The surface this binder covers lies on a STAS/SEC14 domain-containing protein from Acinetobacter. It takes in the helix at the C-terminal end of the target chain, the loops beside it and a little of another helix, and it mixes acidic, polar and hydrophobic side chains. The binder is a helical miniprotein of 66 residues. Every structure and outcome described here comes from computation, and none from an assay.

Target sequence: MTYNINRVHFQKPESINSNFFLVDEKQTNYHKILIVAFFGEYPDGSSGNEHGEYIATISMLGLQAFNPSCIILDFRELFYHWGDSILDVFGDIHQFKNDKTNPNEPPFPIIVVSSSKSSGLLSLITEYGENRPDWHFFDMVKAIDYAIEKAEEWLDS

Starting binder: RLRELLERLVSPEYASMAEKFVEKLRGESEEEILRRVYRYAMRKFNDAELAERIVEVAREYLEENS

Co-folded model of the target and the binder:
Amino acid sequence: MTYNINRVHFQKPESINSNFFLVDEKQTNYHKILIVAFFGEYPDGSSGNEHGEYIATISMLGLQAFNPSCIILDFRELFYHWGDSILDVFGDIHQFKNDKTNPNEPPFPIIVVSSSKSSGLLSLITEYGENRPDWHFFDMVKAIDYAIEKAEEWLDS
Amino acid sequence: RLRELLERLVSPEYASMAEKFVEKLRGESEEEILRRVYRYAMRKFNDAELAERIVEVAREYLEENS
Repeated sequence: MTYNINRVHFQKPESINSNFFLVDEKQTNYHKILIVAFFGEYPDGSSGNEHGEYIATISMLGLQAFNPSCIILDFRELFYHWGDSILDVFGDIHQFKNDKTNPNEPPFPIIVVSSSKSSGLLSLITEYGENRPDWHFFDMVKAIDYAIEKAEEWLDS
Repeated sequence: RLRELLERLVSPEYASMAEKFVEKLRGESEEEILRRVYRYAMRKFNDAELAERIVEVAREYLEENS
């Protein structure tokens, strides 16, 4: 009996790329803060589904590879205008990090940094009639400061 | 003593954090403290063998100071 074994490739749309960064742990009270920077183009509407899947997959790869206590999704160099497929990334990361044996576990901390290039993202993550989420930033330094606080809270829970 | 043993397993910085964590849990049952120590260690290090050794050290510490 022989089996057909077909080579497959990790799904990666050509218009989007990523990099991993770690903040120097000496500066973060020895909390491991992972930054996943995405850059390129995220297509409008449902055409962005593959890009959303890429972002989720790369983020979960980073979580597994580096075991951080907080993740920063850096979208400052990603052109994103509108659509909702990117929202699935948050649920995917939480499901990946969720310990189902601990029902009172707070969600793993996810922080978002964006810019005018990713202008539609802020409106998407801001619920109607509400202020900008406290986990969203334009400034990476402020995002890292917040990440240190959330990492400690999550580790202590 | 807890800190000293943890420094050998990990580092002085992490040992200090772990000691503070254990002391926050005073008043809980030994079983609950050790469960939370294991969870904290697995979250921090993602190394089950190391986490188990940390729990053993924590157990000895708690029993010496009961």

Each variant is made from the incumbent, the best design so far, and is judged against it.

The first edit is R43K, in helix 3 of the binder. The starting design cannot be placed reliably on the target, so R43 has no contacts to describe. The predicted outcome is a gain of affinity, and the variant becomes the incumbent. K43 forms a salt bridge with the target's E105, hydrogen bonds to S157 and the backbone of W154, and rests against W154 and L155, while its own backbone hydrogen bonds to N67. Lysine's compact charged tip probably fits among these partners more easily than arginine's broad, flat guanidinium group.

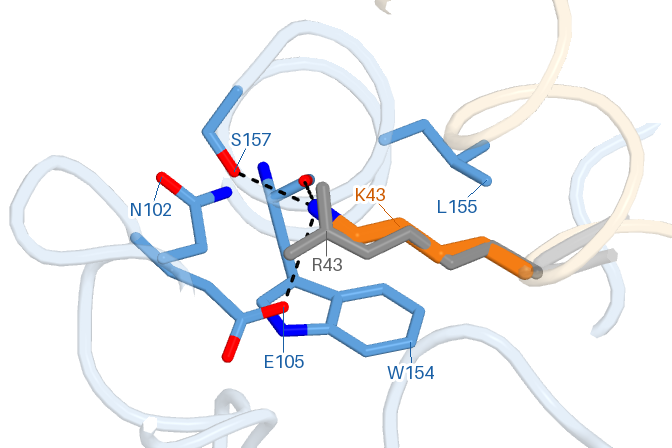
R43K is shown with the old side chain in gray, the new one in orange, and target residues N102, E105, W154, L155 and S157 in blue. Dashes in these pictures mark polar contacts in a single prediction; a bond that most other predictions lack is treated as absent in the text.

F21L changes a helix 2 residue whose ring lies against the target's D156. Predicted binding holds about steady, and the incumbent stays. L21 makes no lasting contact and the binder's R39 loses its hydrogen bond to N102. However, R39 now reaches the backbone of S157, and the binder's R36 and Y40 find D156 and E152 respectively. The losses and gains may simply cancel.

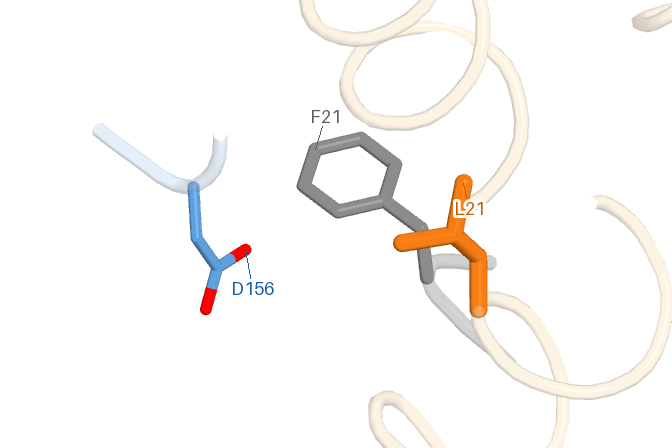
Position 21 in the F21L variant is drawn beside the target's D156.

R39T replaces a helix 3 arginine that leans on the target's N102 and hydrogen bonds to it. The variant's modelled grip is looser than before, so the edit is dropped. T39 has no stable partner on the target. Threonine is probably too short to reach the loop, and its branching near the backbone also suits a helix poorly.

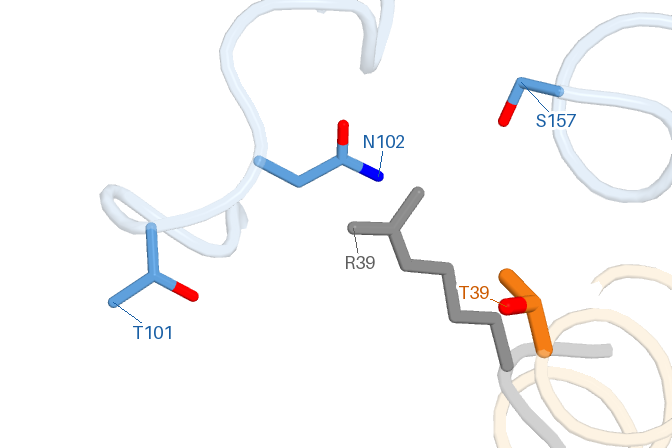
R39T appears with T101, N102 and S157 of the target.

The next variant combines F21G, K43I and N46D. In the incumbent, F21 touches the target's D156, K43 holds its network around E105 and W154, and N46, in a binder loop, grazes N67. Predicted affinity turns out far lower, and all three edits are discarded. The variant has no dependable pose. Isoleucine cannot supply lysine's salt bridge, glycine tends to weaken a helix, and aspartate adds negative charge near an acidic surface, but their effects cannot be separated here.

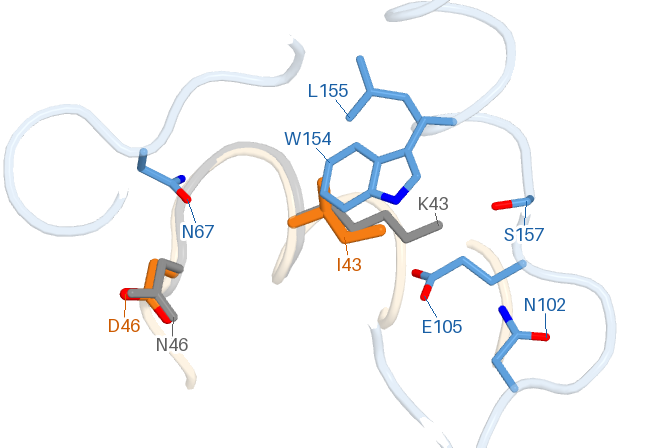
K43I and N46D are laid onto the earlier design's pose, near target residues N67, E105, W154 and L155.

E28M alters a binder loop residue with no regular contact with the target. The predicted outcome is essentially no change in affinity, and E28 is kept. M28 does not reach the target either. Elsewhere the binder's K44 stops resting on L155, at no evident cost.

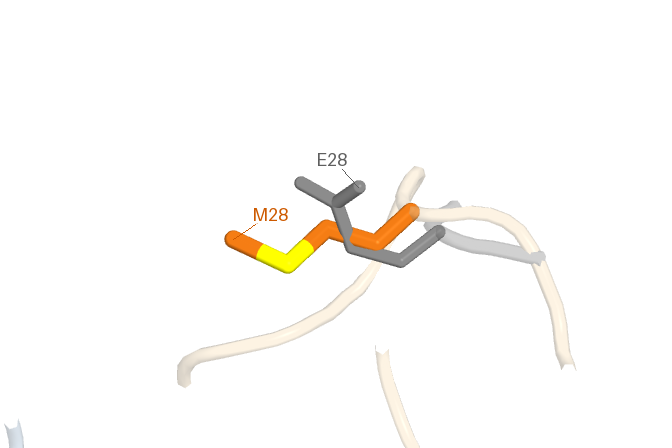
E28M is shown with no target residue close enough to draw.

E13R, K43R and K44R come together. E13, in helix 2, lies against the target's Y30, and K43 has the partners already described. K44, in helix 3, hydrogen bonds to the backbone of Y30, uses its own backbone to bond with N67, and touches L155. The computed verdict is much worsened binding, and the incumbent stands. The variant cannot be positioned with any certainty. It restores the arginine of the equally unplaced starting design, which makes K43R a natural suspect, although the other edits may contribute.

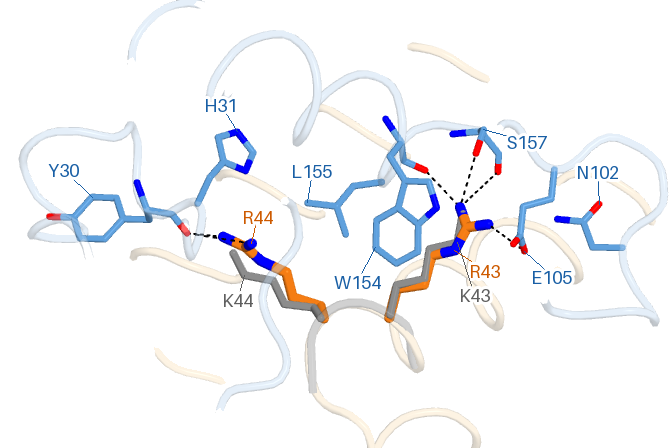
K43R and K44R are drawn with the target's Y30, H31, E105, W154 and L155.

M17N swaps a helix 2 methionine that only brushes N29, Y30 and H31 of the target. The predicted grip is hardly tighter or looser than before, so M17 remains. N17 hydrogen bonds to N29, including its backbone. New hydrogen bonds need not pay off: an exposed amide already bonds well with water, and it may gain little by changing partners.

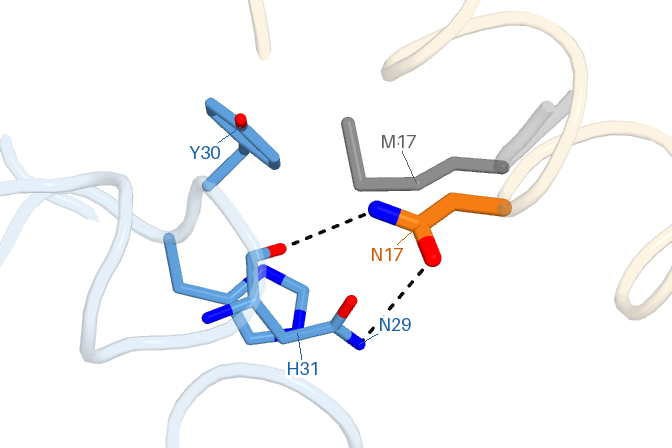
M17N is seen next to target residues N29, Y30 and H31.

S11I, S16A and Y40F form the next variant. Neither S11, in a loop, nor S16, in helix 2, has a persistent target contact, while Y40 in helix 3 sits against the target's L155. Predicted affinity turns out far higher, and all three edits pass into a new incumbent. I11 and A16 remain out of contact, and F40 keeps the contact with L155. The binder's Y14 now hydrogen bonds to E25 and lies against Y30.

Phenylalanine offers leucine the same ring without a hydroxyl to accommodate, alanine favors a helix more than serine does, and isoleucine might settle the loop leading toward Y14. Any of these could help, and the credit belongs to the set.

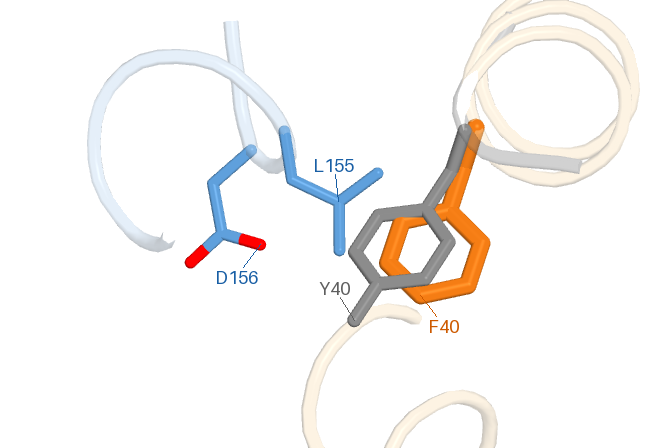
Y40F is shown with the target's L155 and D156.

E13R returns, this time with R36M and N46L. E13 rests on the target's Y30, R36 in helix 3 hydrogen bonds to the backbone of D156, and N46 lightly touches N67. The predicted outcome is a large loss of affinity, and none of the edits is kept. R13 still meets Y30 and L46 settles against N67, but M36 loses hold of the target. Removing a positive charge near the acidic end of the target chain is a plausible cause. So is reversing the charge at position 13, and this variant cannot distinguish them.

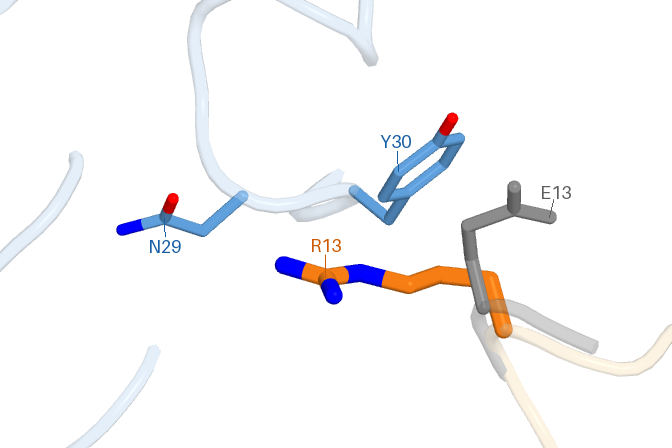
E13R is drawn beside N29 and Y30 of the target.

K43Y edits position 43 alone. In the current incumbent, this lysine engages the target's N67, E105, W154, L155 and S157. Modelled binding is greatly worsened, and K43 stays. No trustworthy pose emerges for the variant. Tyrosine is bulky and uncharged, so it cannot reproduce the salt bridge. Taken with the arginine and isoleucine designs, this suggests that the site needs both a positive charge and a slender shape.

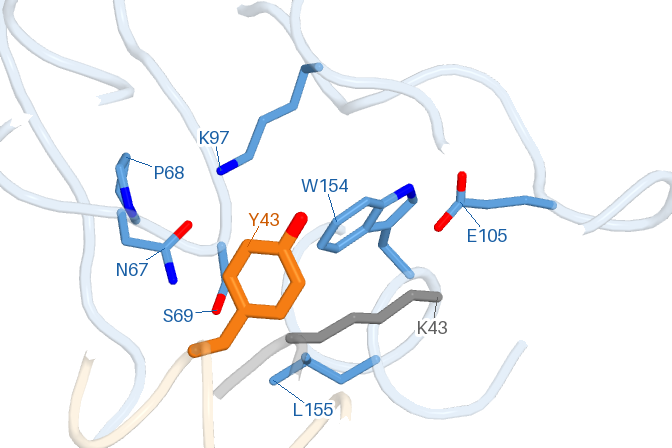
K43Y appears among target residues including N67, K97, E105, W154 and L155.

Another variant joins M17I, F21P and F40Y. Beforehand, M17 lies against the target's Y30, F21 against D156 and F40 against L155. The predicted grip is far looser than before, and the incumbent is retained. The binder shifts on the target, with I17 and P21 both out of contact. Y40 hydrogen bonds to E152 and touches E152, L155 and D156, and the binder's K44 gains a hydrogen bond to H31. Meanwhile its Y14 loses E25 and Y30, and its K24 loses a salt bridge to E152.

Proline lacks the backbone NH that a helix relies on, so distortion of helix 2 is a likely explanation. With three edits at once, this is no clean test of tyrosine against phenylalanine at position 40.

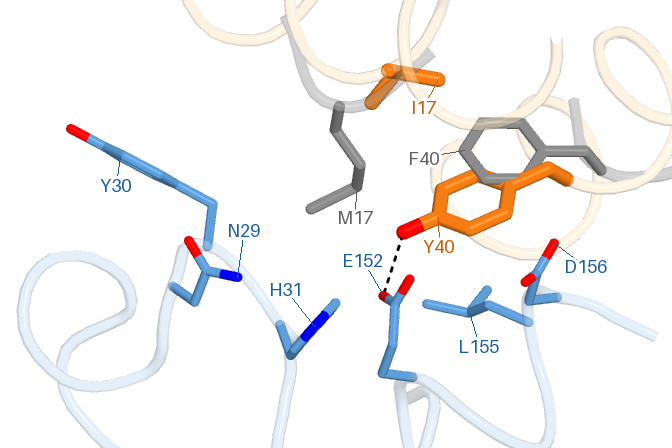
F40Y and M17I are shown with the target's N29, Y30, H31, E152, L155 and D156.

K44Q changes the lysine that hydrogen bonds to the backbone of the target's Y30, bonds to N67 through its own backbone, and touches L155. Computed affinity turns out much lower, so the edit is set aside. Q44 keeps the contact with L155 but loses the hydrogen bonds. Glutamine is shorter and neutral, and it probably cannot hold the Y30 carbonyl as lysine does. The loss of the backbone bond to N67 suggests that the side chain also helps seat the end of helix 3.

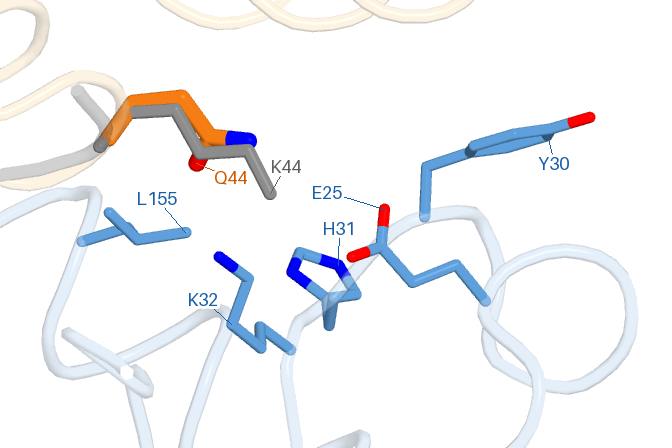
K44Q is drawn with target residues E25, Y30, H31, K32 and L155.

A48R puts a long, charged side chain in helix 4, where the alanine has no sustained target contact. The prediction is no real change in affinity, and A48 is retained. R48 finds no partner either. Positive charge added away from the interface seems to offer little, even against an acidic site.

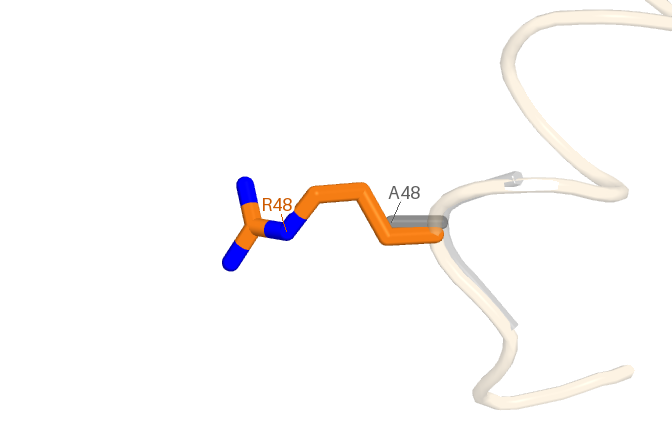
A48R is shown without target residues, as none is near enough.

K24R replaces a helix 2 lysine that forms salt bridges with the target's E152 and D156. The predicted verdict is worsened binding, and the lysine stays. R24 keeps D156 but lets go of E152. These acids lie a helical turn apart, and lysine's tip apparently sits between them in a way that arginine's does not. Conserving charge does not guarantee conserving geometry.

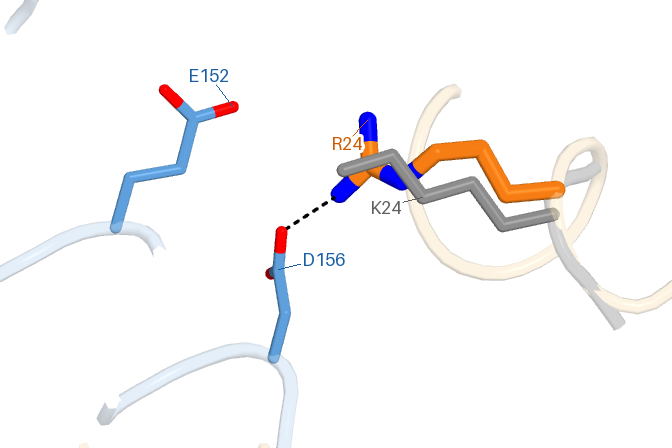
K24R appears with the target's E152 and D156.

F21L is now tried on an incumbent that carries I11, A16 and F40, with F21 still against the target's D156. This time the modelled grip is looser than before, and F21 is kept. L21 does touch D156, but the binder's K24 loses its salt bridge with E152. The ring may help position that nearby lysine. The same edit was neutral earlier, when Y40 could pick up a hydrogen bond to E152, which F40 cannot do. An edit's effect can depend on the rest of the sequence.

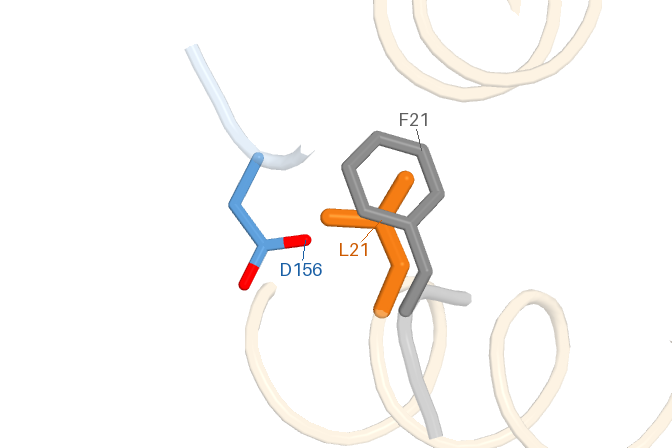
F21L is drawn on this later design, beside the target's D156.

L5R alters a helix 1 leucine that makes no consistent contact with the target. Predicted affinity turns out about unchanged, and the incumbent keeps L5. R5 also stays clear of the target, which probably explains why so large a chemical change matters so little.

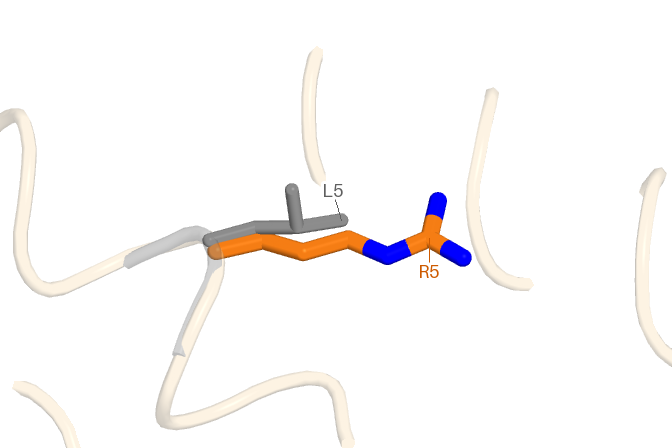
L5R is pictured with no target residue within drawing range.

R39L replaces the arginine that, in this incumbent, rests against the target's N102. The predicted outcome is a large loss of affinity, and the edit is rejected. The variant has no reliable placement. Leucine is comfortable in helices, so helix preference alone cannot account for both this result and R39T. Both replacements give up arginine's reach and charge, which probably suit this polar loop.

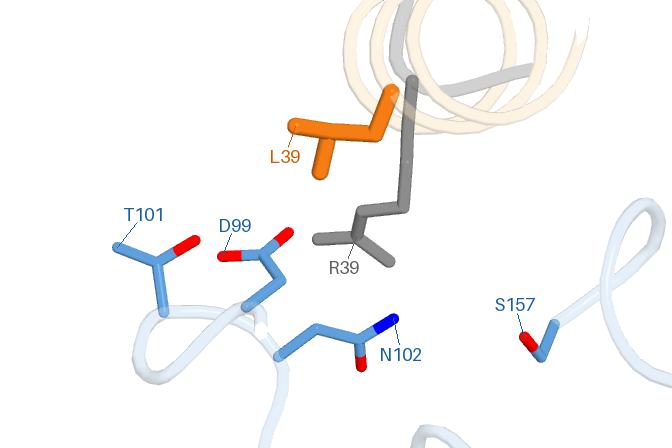
R39L is laid onto the earlier design's pose, near target residues D99, T101, N102 and S157.

A18V enlarges a helix 2 residue with no enduring target contact. Predicted binding is improved, and the variant becomes the incumbent. V18 does not touch the target either, so the contacts do not explain the gain. The extra bulk may fill space within the binder and steady helix 2, but that is conjecture.

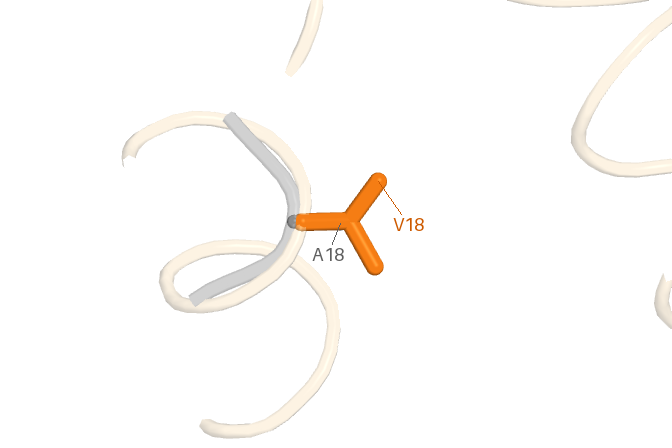
A18V is shown on its own, with no target residue close enough to include.

This variant is the best design overall. It carries S11I, S16A, A18V, Y40F and R43K, its interface is modelled with confidence, and its predicted binding is far better than that of the starting design.

Final binder: RLRELLERLVIPEYAAMVEKFVEKLRGESEEEILRRVYRFAMKKFNDAELAERIVEVAREYLEENS

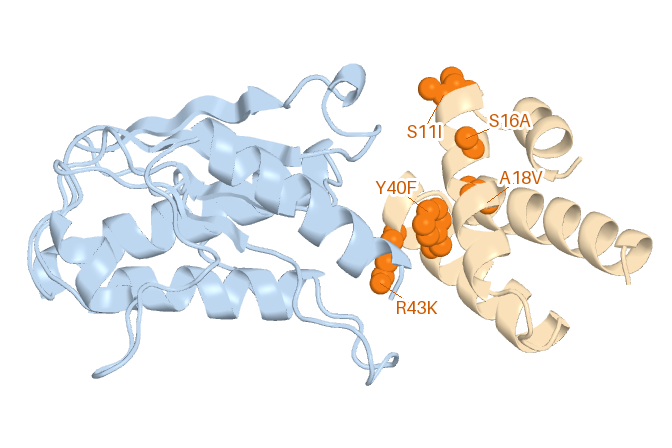
The whole final complex shows the target in pale blue and the binder in pale orange, with side chains that differ from the start as orange spheres.

The predictions favor a binder that meets this target with helices 2 and 3. On helix 3, the clearest preferences are for lysine at position 43, reaching the target's E105, W154 and S157, and lysine at position 44, reaching the backbone of Y30. Both also lie against L155, as does the aromatic ring of F40. Position 39 favors a long, charged arginine toward N102, and R36 bonds to the backbone of D156, although its value is never tested alone.

On helix 2, the predictions favor lysine at position 24 between the target's E152 and D156, with phenylalanine at position 21 beside it. In the final model, the binder's K20 also pairs with E152. Its E13, Y14 and M17 gather around the target's Y30, with Y14 hydrogen bonding to E25. Small or hydrophobic residues at positions 11, 16 and 18 accompany the predicted gains without touching the target.

The models argue against trading K24 or K43 for arginine, against neutral replacements for R39, K43 or K44, and, less directly, against glycine or proline in helix 2. The edits tried at positions 5, 28 and 48 make little difference. What this surface appears to reward is positive charge of the right length and shape, held in place next to hydrophobic contacts with L155 and Y30.